The target was a DUF5405 family protein from Enterobacterales, possibly a single domain of it: MRLDIDDRYAITRYKDDYVLNAITSGEHGEPRLAVLAIYQTRVELVSDLLNHATRRAGLADIPALIAETQRLAELCQRAFALPTL

The starting binder was a nanobody, numbered sequentially rather than by an antibody scheme: QVQLVESGGGSVQAGGSLRLSCAASGTTSSIFMYGWFRQAPGKEREGVAALSDLGDSPYYADSVKGRFTVSLDNAKNTVYLQMNSLKPEDTALYYCAAKELRRGRVDPFGGYDYWGQGTQVTVSA

Predicted starting complex, target first:
């Protein structure tokens, strides 16, 4: 099962763990998944994703940081609201 | 316990190709990532290529991108390194390595648990 968060991140499962992936382009432009990290719980994954993604976005001020954090949190909420994890 | 046995090393002229193989045996169901490393005399061991069955994007050192290809045959528990356009600076002892699944940030070239004894690759000018 694959849950896309946005055009940059996807969540997959491996056994009972959650896998955070970066969505990358292959040699011919095809989408591919590069494993970034493995978590026991979705809370750990979401927490780490929010911290990593907002720092990497190069946000210049606190209002922009808050807005991006809220946007990503809403995307994660919608992704995990799907049936079956 | 996992055992790794490399083969396919040898001598080749610059511009040539070699294909390395690494046969894995033992409790291989616990392995989630395989890697190829190399060490030239007097240098530190460096990561070359790595592959995980958790994703479909292999990892390469910048110095080998476009020339080397890593692949895995799950039916045979064998990982391969196709080395094309070889250069004298590729001369090194090449190691196969494997690591077990663990939670946290994935470092494609760090935290390897099992190592082969190596196979020599020599590229003459």
């Amino acid at each position: 099962m694959r849950l896309d968060i946005d055009d940059r991140y996807a969540i997959t499962r491996y056994k009972d763990d959650y896998v955070l992936n970066a969505i990358t382009s292959g040699e011919h432009g095809e989408p591919r998944l590069a494993v970034l990290a493995i978590y026991q719980t979705r809370v750990e994954l979401v927490s780490d994703l929010l911290n990593h993604a907002t720092r990497r976005a190069g946000l210049a001020d606190i209002p922009a940081l808050i807005a991006e954090t809220q946007r990503l949190a809403e995307l994660c909420q919608r992704a995990f609201a799907l049936p079956t994890l | 316990q996992v055992q790794l046995v490399e083969s396919g090393g040898g001598s080749v002229q610059a511009g040539g190709s070699l294909r390395l193989s690494c046969a894995a045996s033992g409790t291989t169901s616990s392995i989630f990532m395989y890697g190829w490393f190399r060490q030239a005399p007097g240098k530190e061991r460096e990561g070359v290529a790595a592959l995980s069955d958790l994703g479909d994007s292999p990892y390469y050192a910048d110095s080998v991108k476009g020339r080397f290809t890593v692949s895995l045959d799950n039916a045979k528990n064998t990982v391969y390194l196709q080395m094309n356009s070889l250069k004298p600076e590729d001369t090194a002892l090449y190691y196969c390595a494997a690591k077990e699944l663990r939670r946290g940030r994935v470092d494609p070239f760090g935290g390897y648990d099992y190592w082969g004894q190596g196979t020599q690759v020599t590229v003459s000018a």

The site lay along the target's strands, around Tyr14 and the stretch from Arg32 to Ile38, with a helix nearby. The nanobody's CDR2 and CDR3 made backbone hydrogen bonds to that stretch, and side chains from all three CDRs gathered around target Ile38. All structures and effects described here were computed, not measured.

The first mutant combined S57T in CDR2 with R102F in CDR3. Ser57 had paired its backbone with target Leu33 and packed on Ala34, while Arg102 grazed target Ile38. Predicted binding was reduced. The model found no reliable pose, leaving the responsible substitution unclear, and the starting design remained the template.

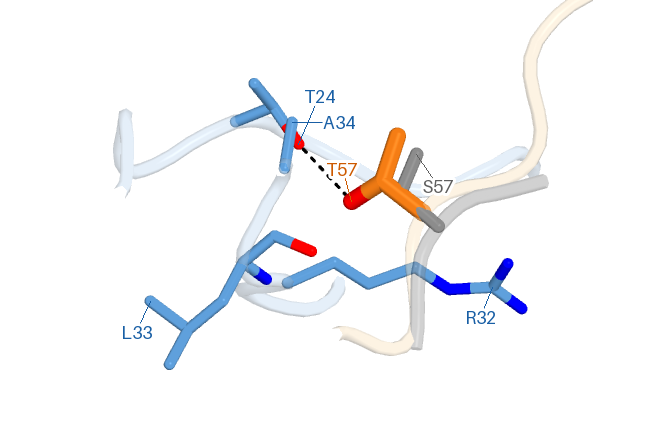
S57T near target Thr24, Arg32, Leu33 and Ala34, with the old side chain gray, the new one orange and the target's residues blue. Only one of the repeated predictions is pictured each time, with dashes for its possible hydrogen bonds; only those that persist from model to model count as bonds in the text.

L101I altered a CDR3 leucine that rested on target Tyr14 and Ile38. Predicted binding was unchanged, and the template stayed. Isoleucine reached the same two residues, so this greasy contact seemed indifferent to where the side chain branched.

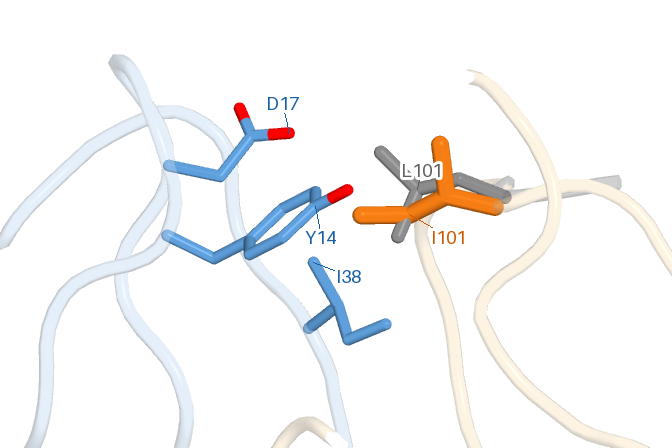
L101I beside target Tyr14, Asp17 and Ile38.

Next came L54I with V106L. In CDR2, Leu54 had touched target Tyr14 and Ile38; in CDR3, Val106 had packed on target Val35, Leu36 and Ile38, with a backbone hydrogen bond to Leu36. Predicted affinity rose, and this mutant became the template. Ile54 lay against target Tyr14, Val19 and Val35, while Leu106 kept the backbone bond and the Val35 contact. A better fit to the hydrophobic strand surface was a plausible reason, though neither substitution was tested alone.

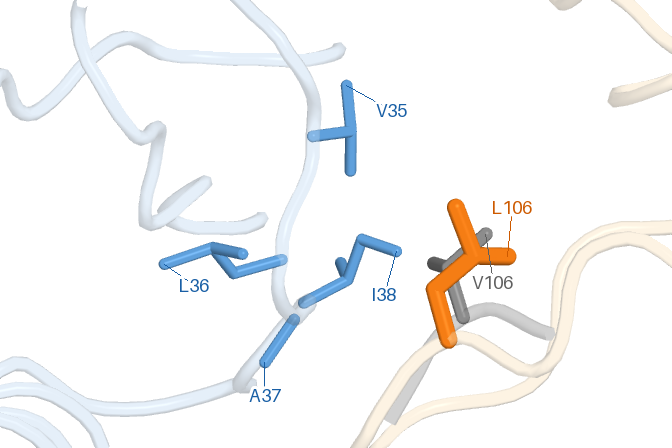
V106L beside target Val35, Leu36, Ala37 and Ile38.

S57T was then paired with G104A. Ser57 now hydrogen-bonded to target Thr24 as well as contacting Leu33 and Ala34, and Gly104 paired its backbone with target Ile38. The pair was computed to be unfavorable and was dropped. Ala104 preserved its backbone bond, but Thr57 lost target Thr24 and Ala34, and binder Asp56 lost its backbone pairing with Leu33. Threonine's extra methyl may have disturbed CDR2's fit along the strand.

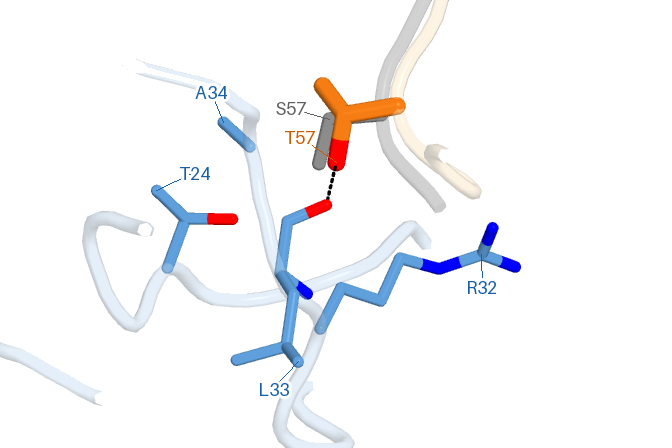
S57T among target Thr24, Arg32, Leu33 and Ala34.

L106Q put a polar side chain in place of the leucine that packed on target Val35 and bonded to the Leu36 backbone. Predicted affinity held level, so leucine stayed. Gln106 retained the backbone bond and lay along target Leu36, Ala37 and Ile38, suggesting that in this pose the position did not need a purely hydrophobic side chain.

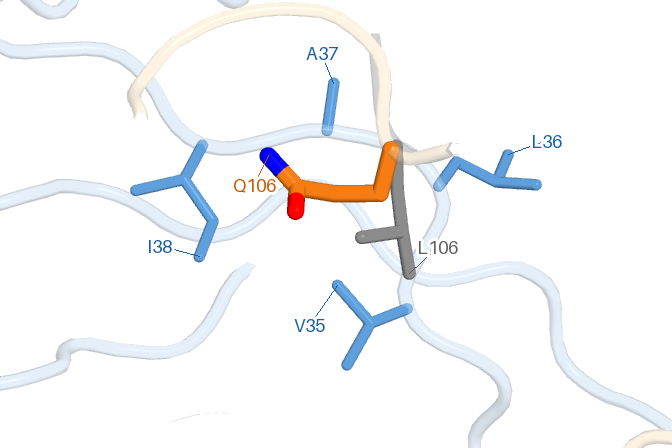
L106Q beside target Val35, Leu36, Ala37 and Ile38.

In CDR1, I31R replaced an isoleucine that only brushed target Tyr14. This mutant was expected to be a stronger binder and became the template. Arg31 hydrogen-bonded to Tyr14 and packed on both it and Ile38, as its long stem and polar tip allowed. The whole pose also shifted: binder Phe32 left those two residues, while binder Ser52 and Tyr59 settled onto target Val35. The gain probably reflected this reseating as well as the arginine's own contacts.

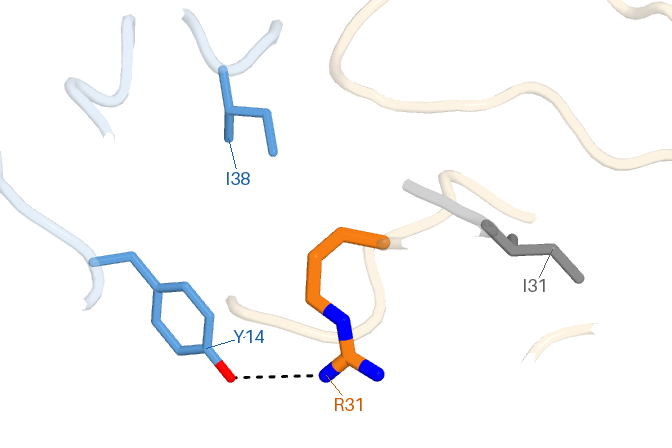
I31R near target Tyr14 and Ile38, with the old binder laid onto the new pose.

R102F and G104A were made together in CDR3. In the shifted pose, Arg102 formed a salt bridge with target Asp17 and packed on Ile38 and Gln40, while Gly104 lay at the fringe of target Asp48. Predicted binding was improved, and both were carried forward. Phe102 kept the packing without the salt bridge, and Ala104 made only glancing contacts. Between them, binder Arg103 gained a backbone pairing with target Ile38 and packed on Tyr39, which suggested a better-seated loop.

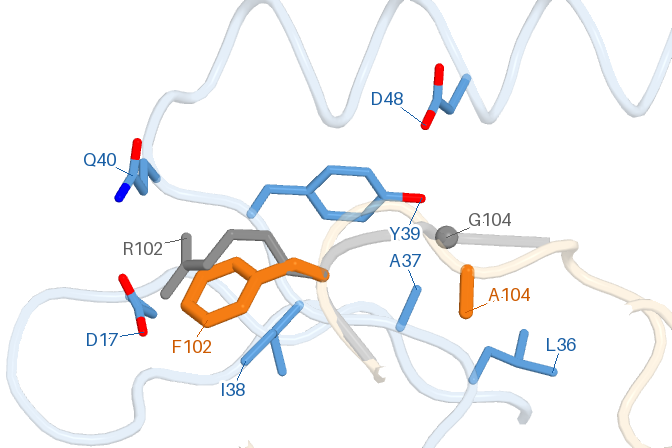
R102F and G104A near target Asp17, Ile38, Tyr39, Gln40 and Asp48.

The following mutant carried R105Y and L106Y. Arg105 scarcely reached target Leu36, whereas Leu106 now nestled among target Leu20, Leu36 and His52. Predicted affinity fell steeply, and the template stood. No dependable pose emerged. A tyrosine may have been too bulky for the leucine's niche, but the two substitutions could not be separated.

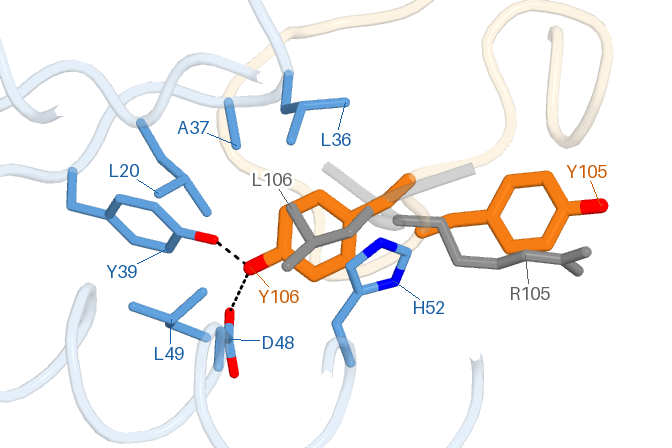
R105Y and L106Y near target Leu20, Leu36, Asp48 and His52.

I54L was combined with L101F. Ile54 sat on target Tyr14, Val19 and Val35, and Leu101 packed on target Val35 and Ile38 while pairing with the Ile38 backbone. These were predicted to destabilize the complex severely and were not kept. The model could not place the binder with confidence. Since leucine had been accommodated at 54 before, crowding by the ring at 101 was the likelier cause, though unproven.

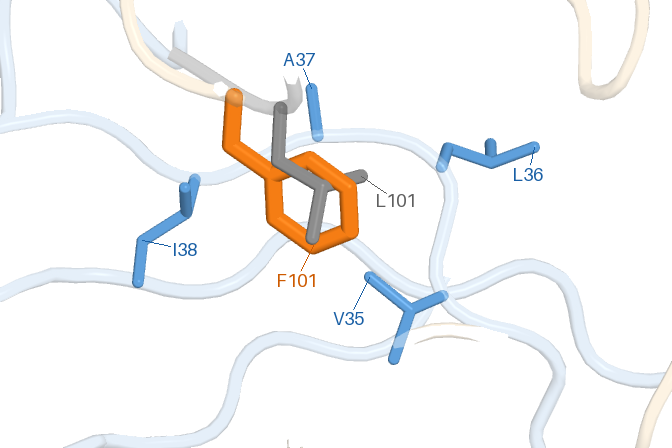
L101F beside target Val35, Leu36, Ala37 and Ile38.

R105P exchanged the arginine that skimmed target Leu36 for a proline. The substitution was computed to be neutral, and the template was retained. Proline touched Leu36 just as lightly, so neither charge nor length seemed to matter much here.

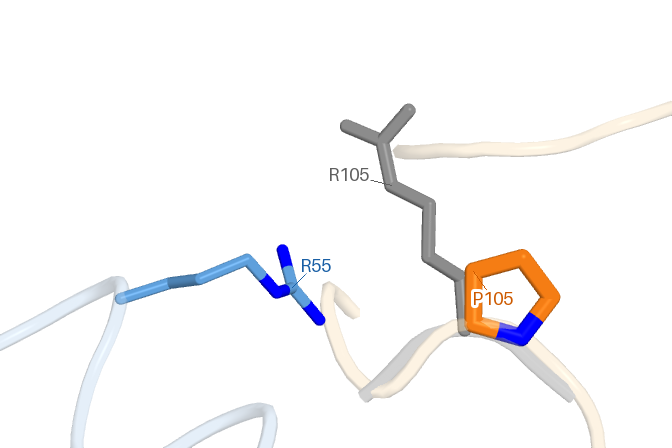
R105P near target Arg55.

D107E lengthened a CDR3 aspartate that had no consistent contact with the target. Predicted binding stayed about the same, and the substitution was left out. Glu107 did reach target His52, but this peripheral contact apparently added little.

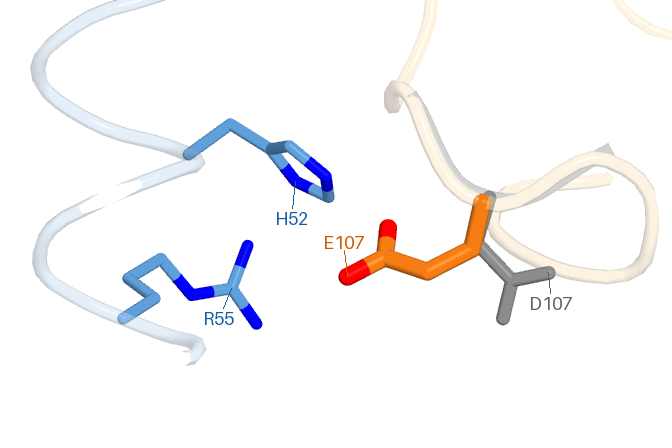
D107E near target His52 and Arg55.

S30R changed a CDR1 serine that also made no lasting contact. This mutant was expected to bind about as well as the template, which stayed in place. Arg30 found no steady partner either, consistent with a position outside the interface.

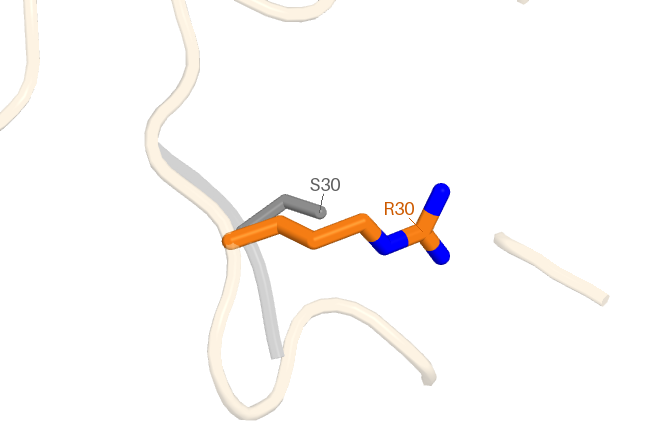
S30R, with no target residue close enough to be drawn.

I54W and L106D changed two hydrophobic contacts at once: Ile54 on target Tyr14, Val19 and Val35, and Leu106 on target Leu20, Leu36 and His52. The mutant was expected to be a much weaker binder and was discarded. It had no convincing pose. Tryptophan could have overfilled one site, and aspartate would be costly to bury among leucines in the other; either might have been enough.

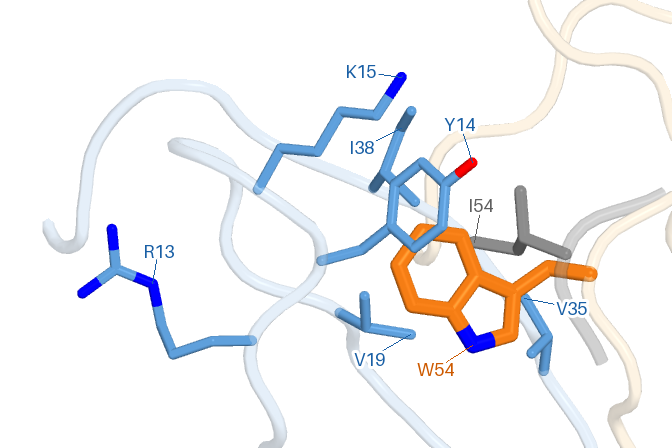
I54W near target Tyr14, Val19, Val35 and Ile38, with the mutant laid onto the earlier design's pose.

Another mutant joined I54L to Y59S in CDR2. Ile54 occupied its patch on target Tyr14, Val19 and Val35, while Tyr59 packed on target Ala34 and Val35 and hydrogen-bonded to their backbone. Predicted binding was greatly reduced, so the template stayed. Leu54 kept all three partners, but Ser59 no longer held any. That pointed to the loss of tyrosine, whose ring could cover the strand while its hydroxyl reached the backbone.

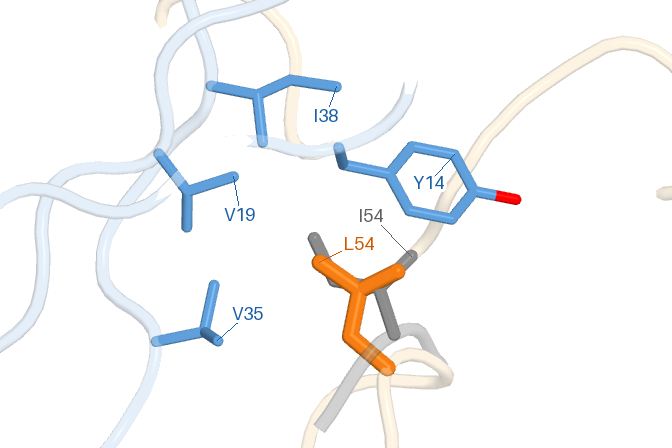
I54L beside target Tyr14, Val19, Val35 and Ile38.

F102R restored arginine where phenylalanine packed on target Ile38 and Gln40. Predicted affinity was essentially unchanged, and phenylalanine was retained. Arg102 made the same packing contacts and recovered the salt bridge with target Asp17. Because this mutant still carried Ala104, the earlier gain from R102F with G104A probably owed more to the alanine, which may have steadied the loop.

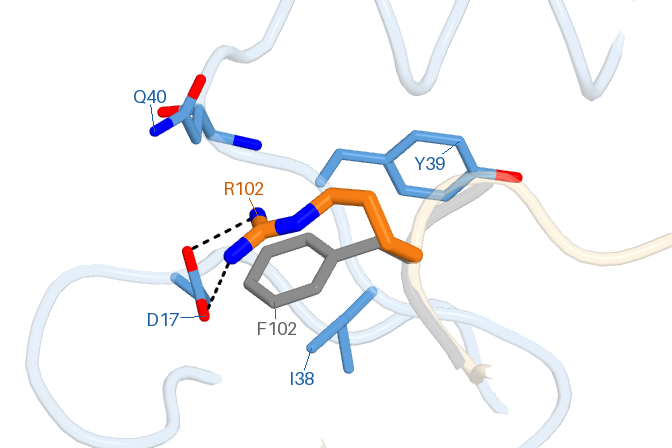
F102R beside target Asp17, Ile38, Tyr39 and Gln40.

F102G removed the same side chain from target Ile38 and Gln40 altogether. It was computed to be strongly unfavorable and was not adopted. Gly102 hardly touched the target, and neighboring Arg103 lost its backbone pairing with target Ile38 and its packing on Tyr39 and Glu44. A large side chain at 102 thus seemed to help hold the next residue in place.

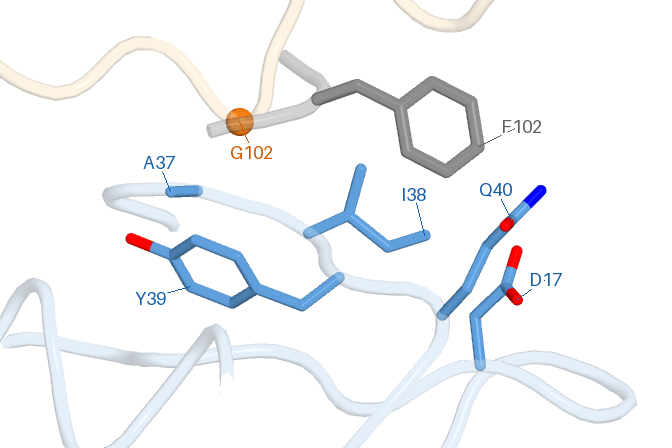
F102G beside target Asp17, Ala37, Ile38, Tyr39 and Gln40.

R31S and F102E were tried together. Arg31 had lain on target Tyr14 and Ile38, and Phe102 on Ile38 and Gln40. Predicted affinity dropped sharply, leaving the template as it was. Both replacements made only faint contact, and binder Arg103 lost the same interactions as with F102G. Serine was probably too short, and glutamate may have been repelled by target Asp17, though their shares of the loss were unknown.

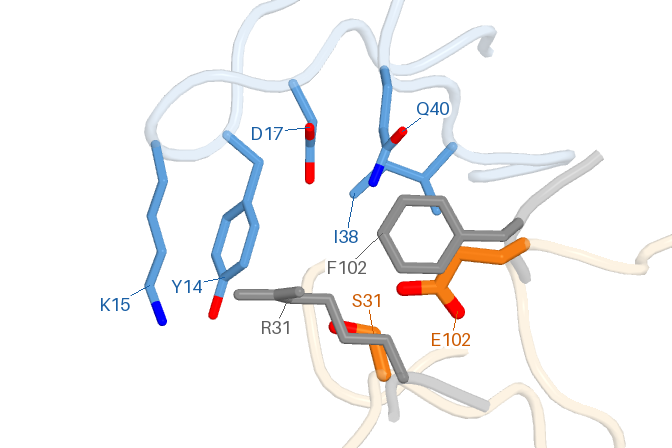
R31S and F102E near target Tyr14, Asp17, Ile38 and Gln40.

Y59D with F102T replaced two aromatic residues, Tyr59 on target Ala34 and Val35 and Phe102 on target Ile38 and Gln40. The pair was predicted to destabilize the complex greatly and was set aside. No trustworthy pose remained to inspect, but the result agreed with the earlier losses when either position was made smaller.

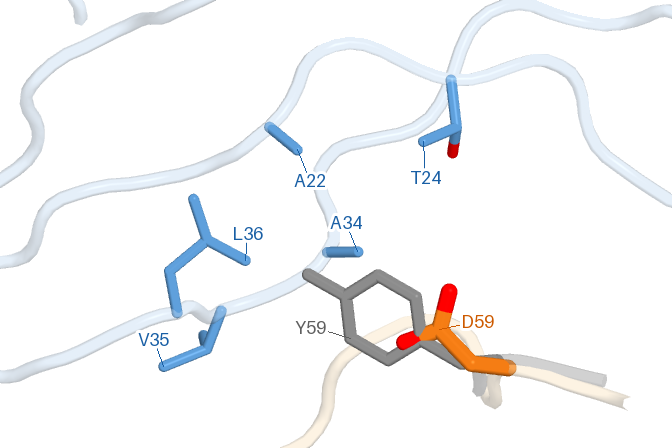
Y59D near target Ala22, Thr24, Ala34, Val35 and Leu36.

R103I replaced an arginine that paired with the target's Ile38 backbone, packed on Tyr39 and Glu44, and formed a salt bridge with Asp48. Predicted binding was much reduced, and arginine stayed. Ile103 made no stable contact, even through its backbone. A short, branched, uncharged side chain presumably could neither reach nor complement the acidic face of the helix.

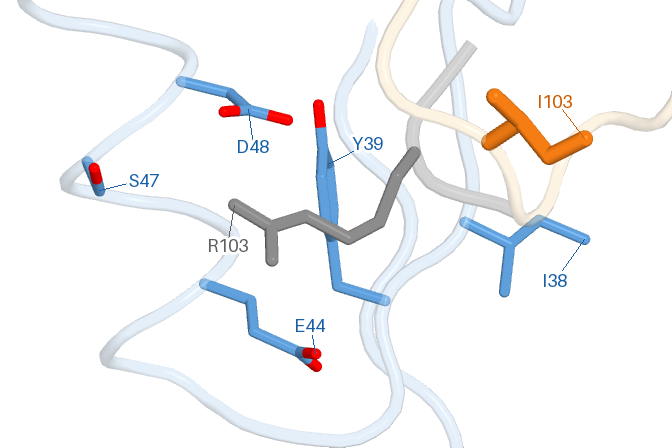
R103I near target Ile38, Tyr39, Glu44, Ser47 and Asp48.

The best design overall carried I31R, L54I, R102F, G104A and V106L. It was expected to be a far stronger binder than the starting nanobody, although its modelled interface was only moderately confident.

Its sequence was: QVQLVESGGGSVQAGGSLRLSCAASGTTSSRFMYGWFRQAPGKEREGVAALSDIGDSPYYADSVKGRFTVSLDNAKNTVYLQMNSLKPEDTALYYCAAKELFRARLDPFGGYDYWGQGTQVTVSA

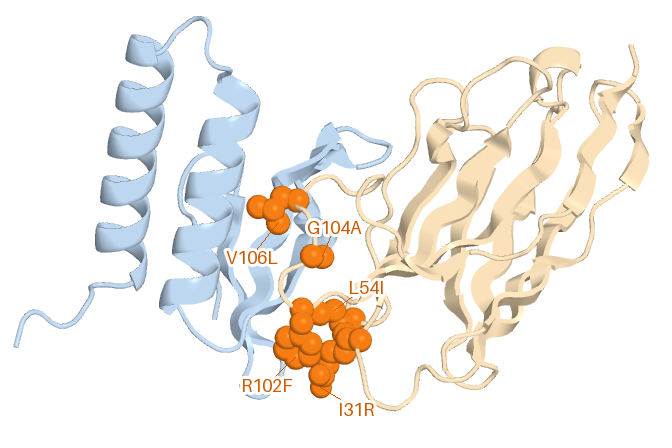
The final complex, with the target pale blue, the binder pale orange and the side chains that differ from the start as orange spheres.

The predictions favored a binder that covered the target's hydrophobic strand surface and hydrogen-bonded to its backbone. That meant a long arginine at binder position 31 over target Tyr14 and Ile38, medium aliphatic side chains at 54 and 101 around target Val35, and tyrosine at 59 on target Ala34 and Val35. In CDR3 they favored phenylalanine or arginine at 102 on target Ile38 and Gln40, arginine at 103 facing target Asp48, and probably alanine at 104. Leucine suited 106, although glutamine was tolerated in the earlier pose. Binder positions 30, 105 and 107 were indifferent to the changes tried.

The clearest things to avoid were glycine at 102 and isoleucine at 103, each unfavorable on its own in the predictions. Evidence from paired substitutions also argued, less firmly, against threonine at 57, small residues at 31 or 59, larger aromatic rings at 54, 101 or 106, and acidic side chains at 59, 102 or 106.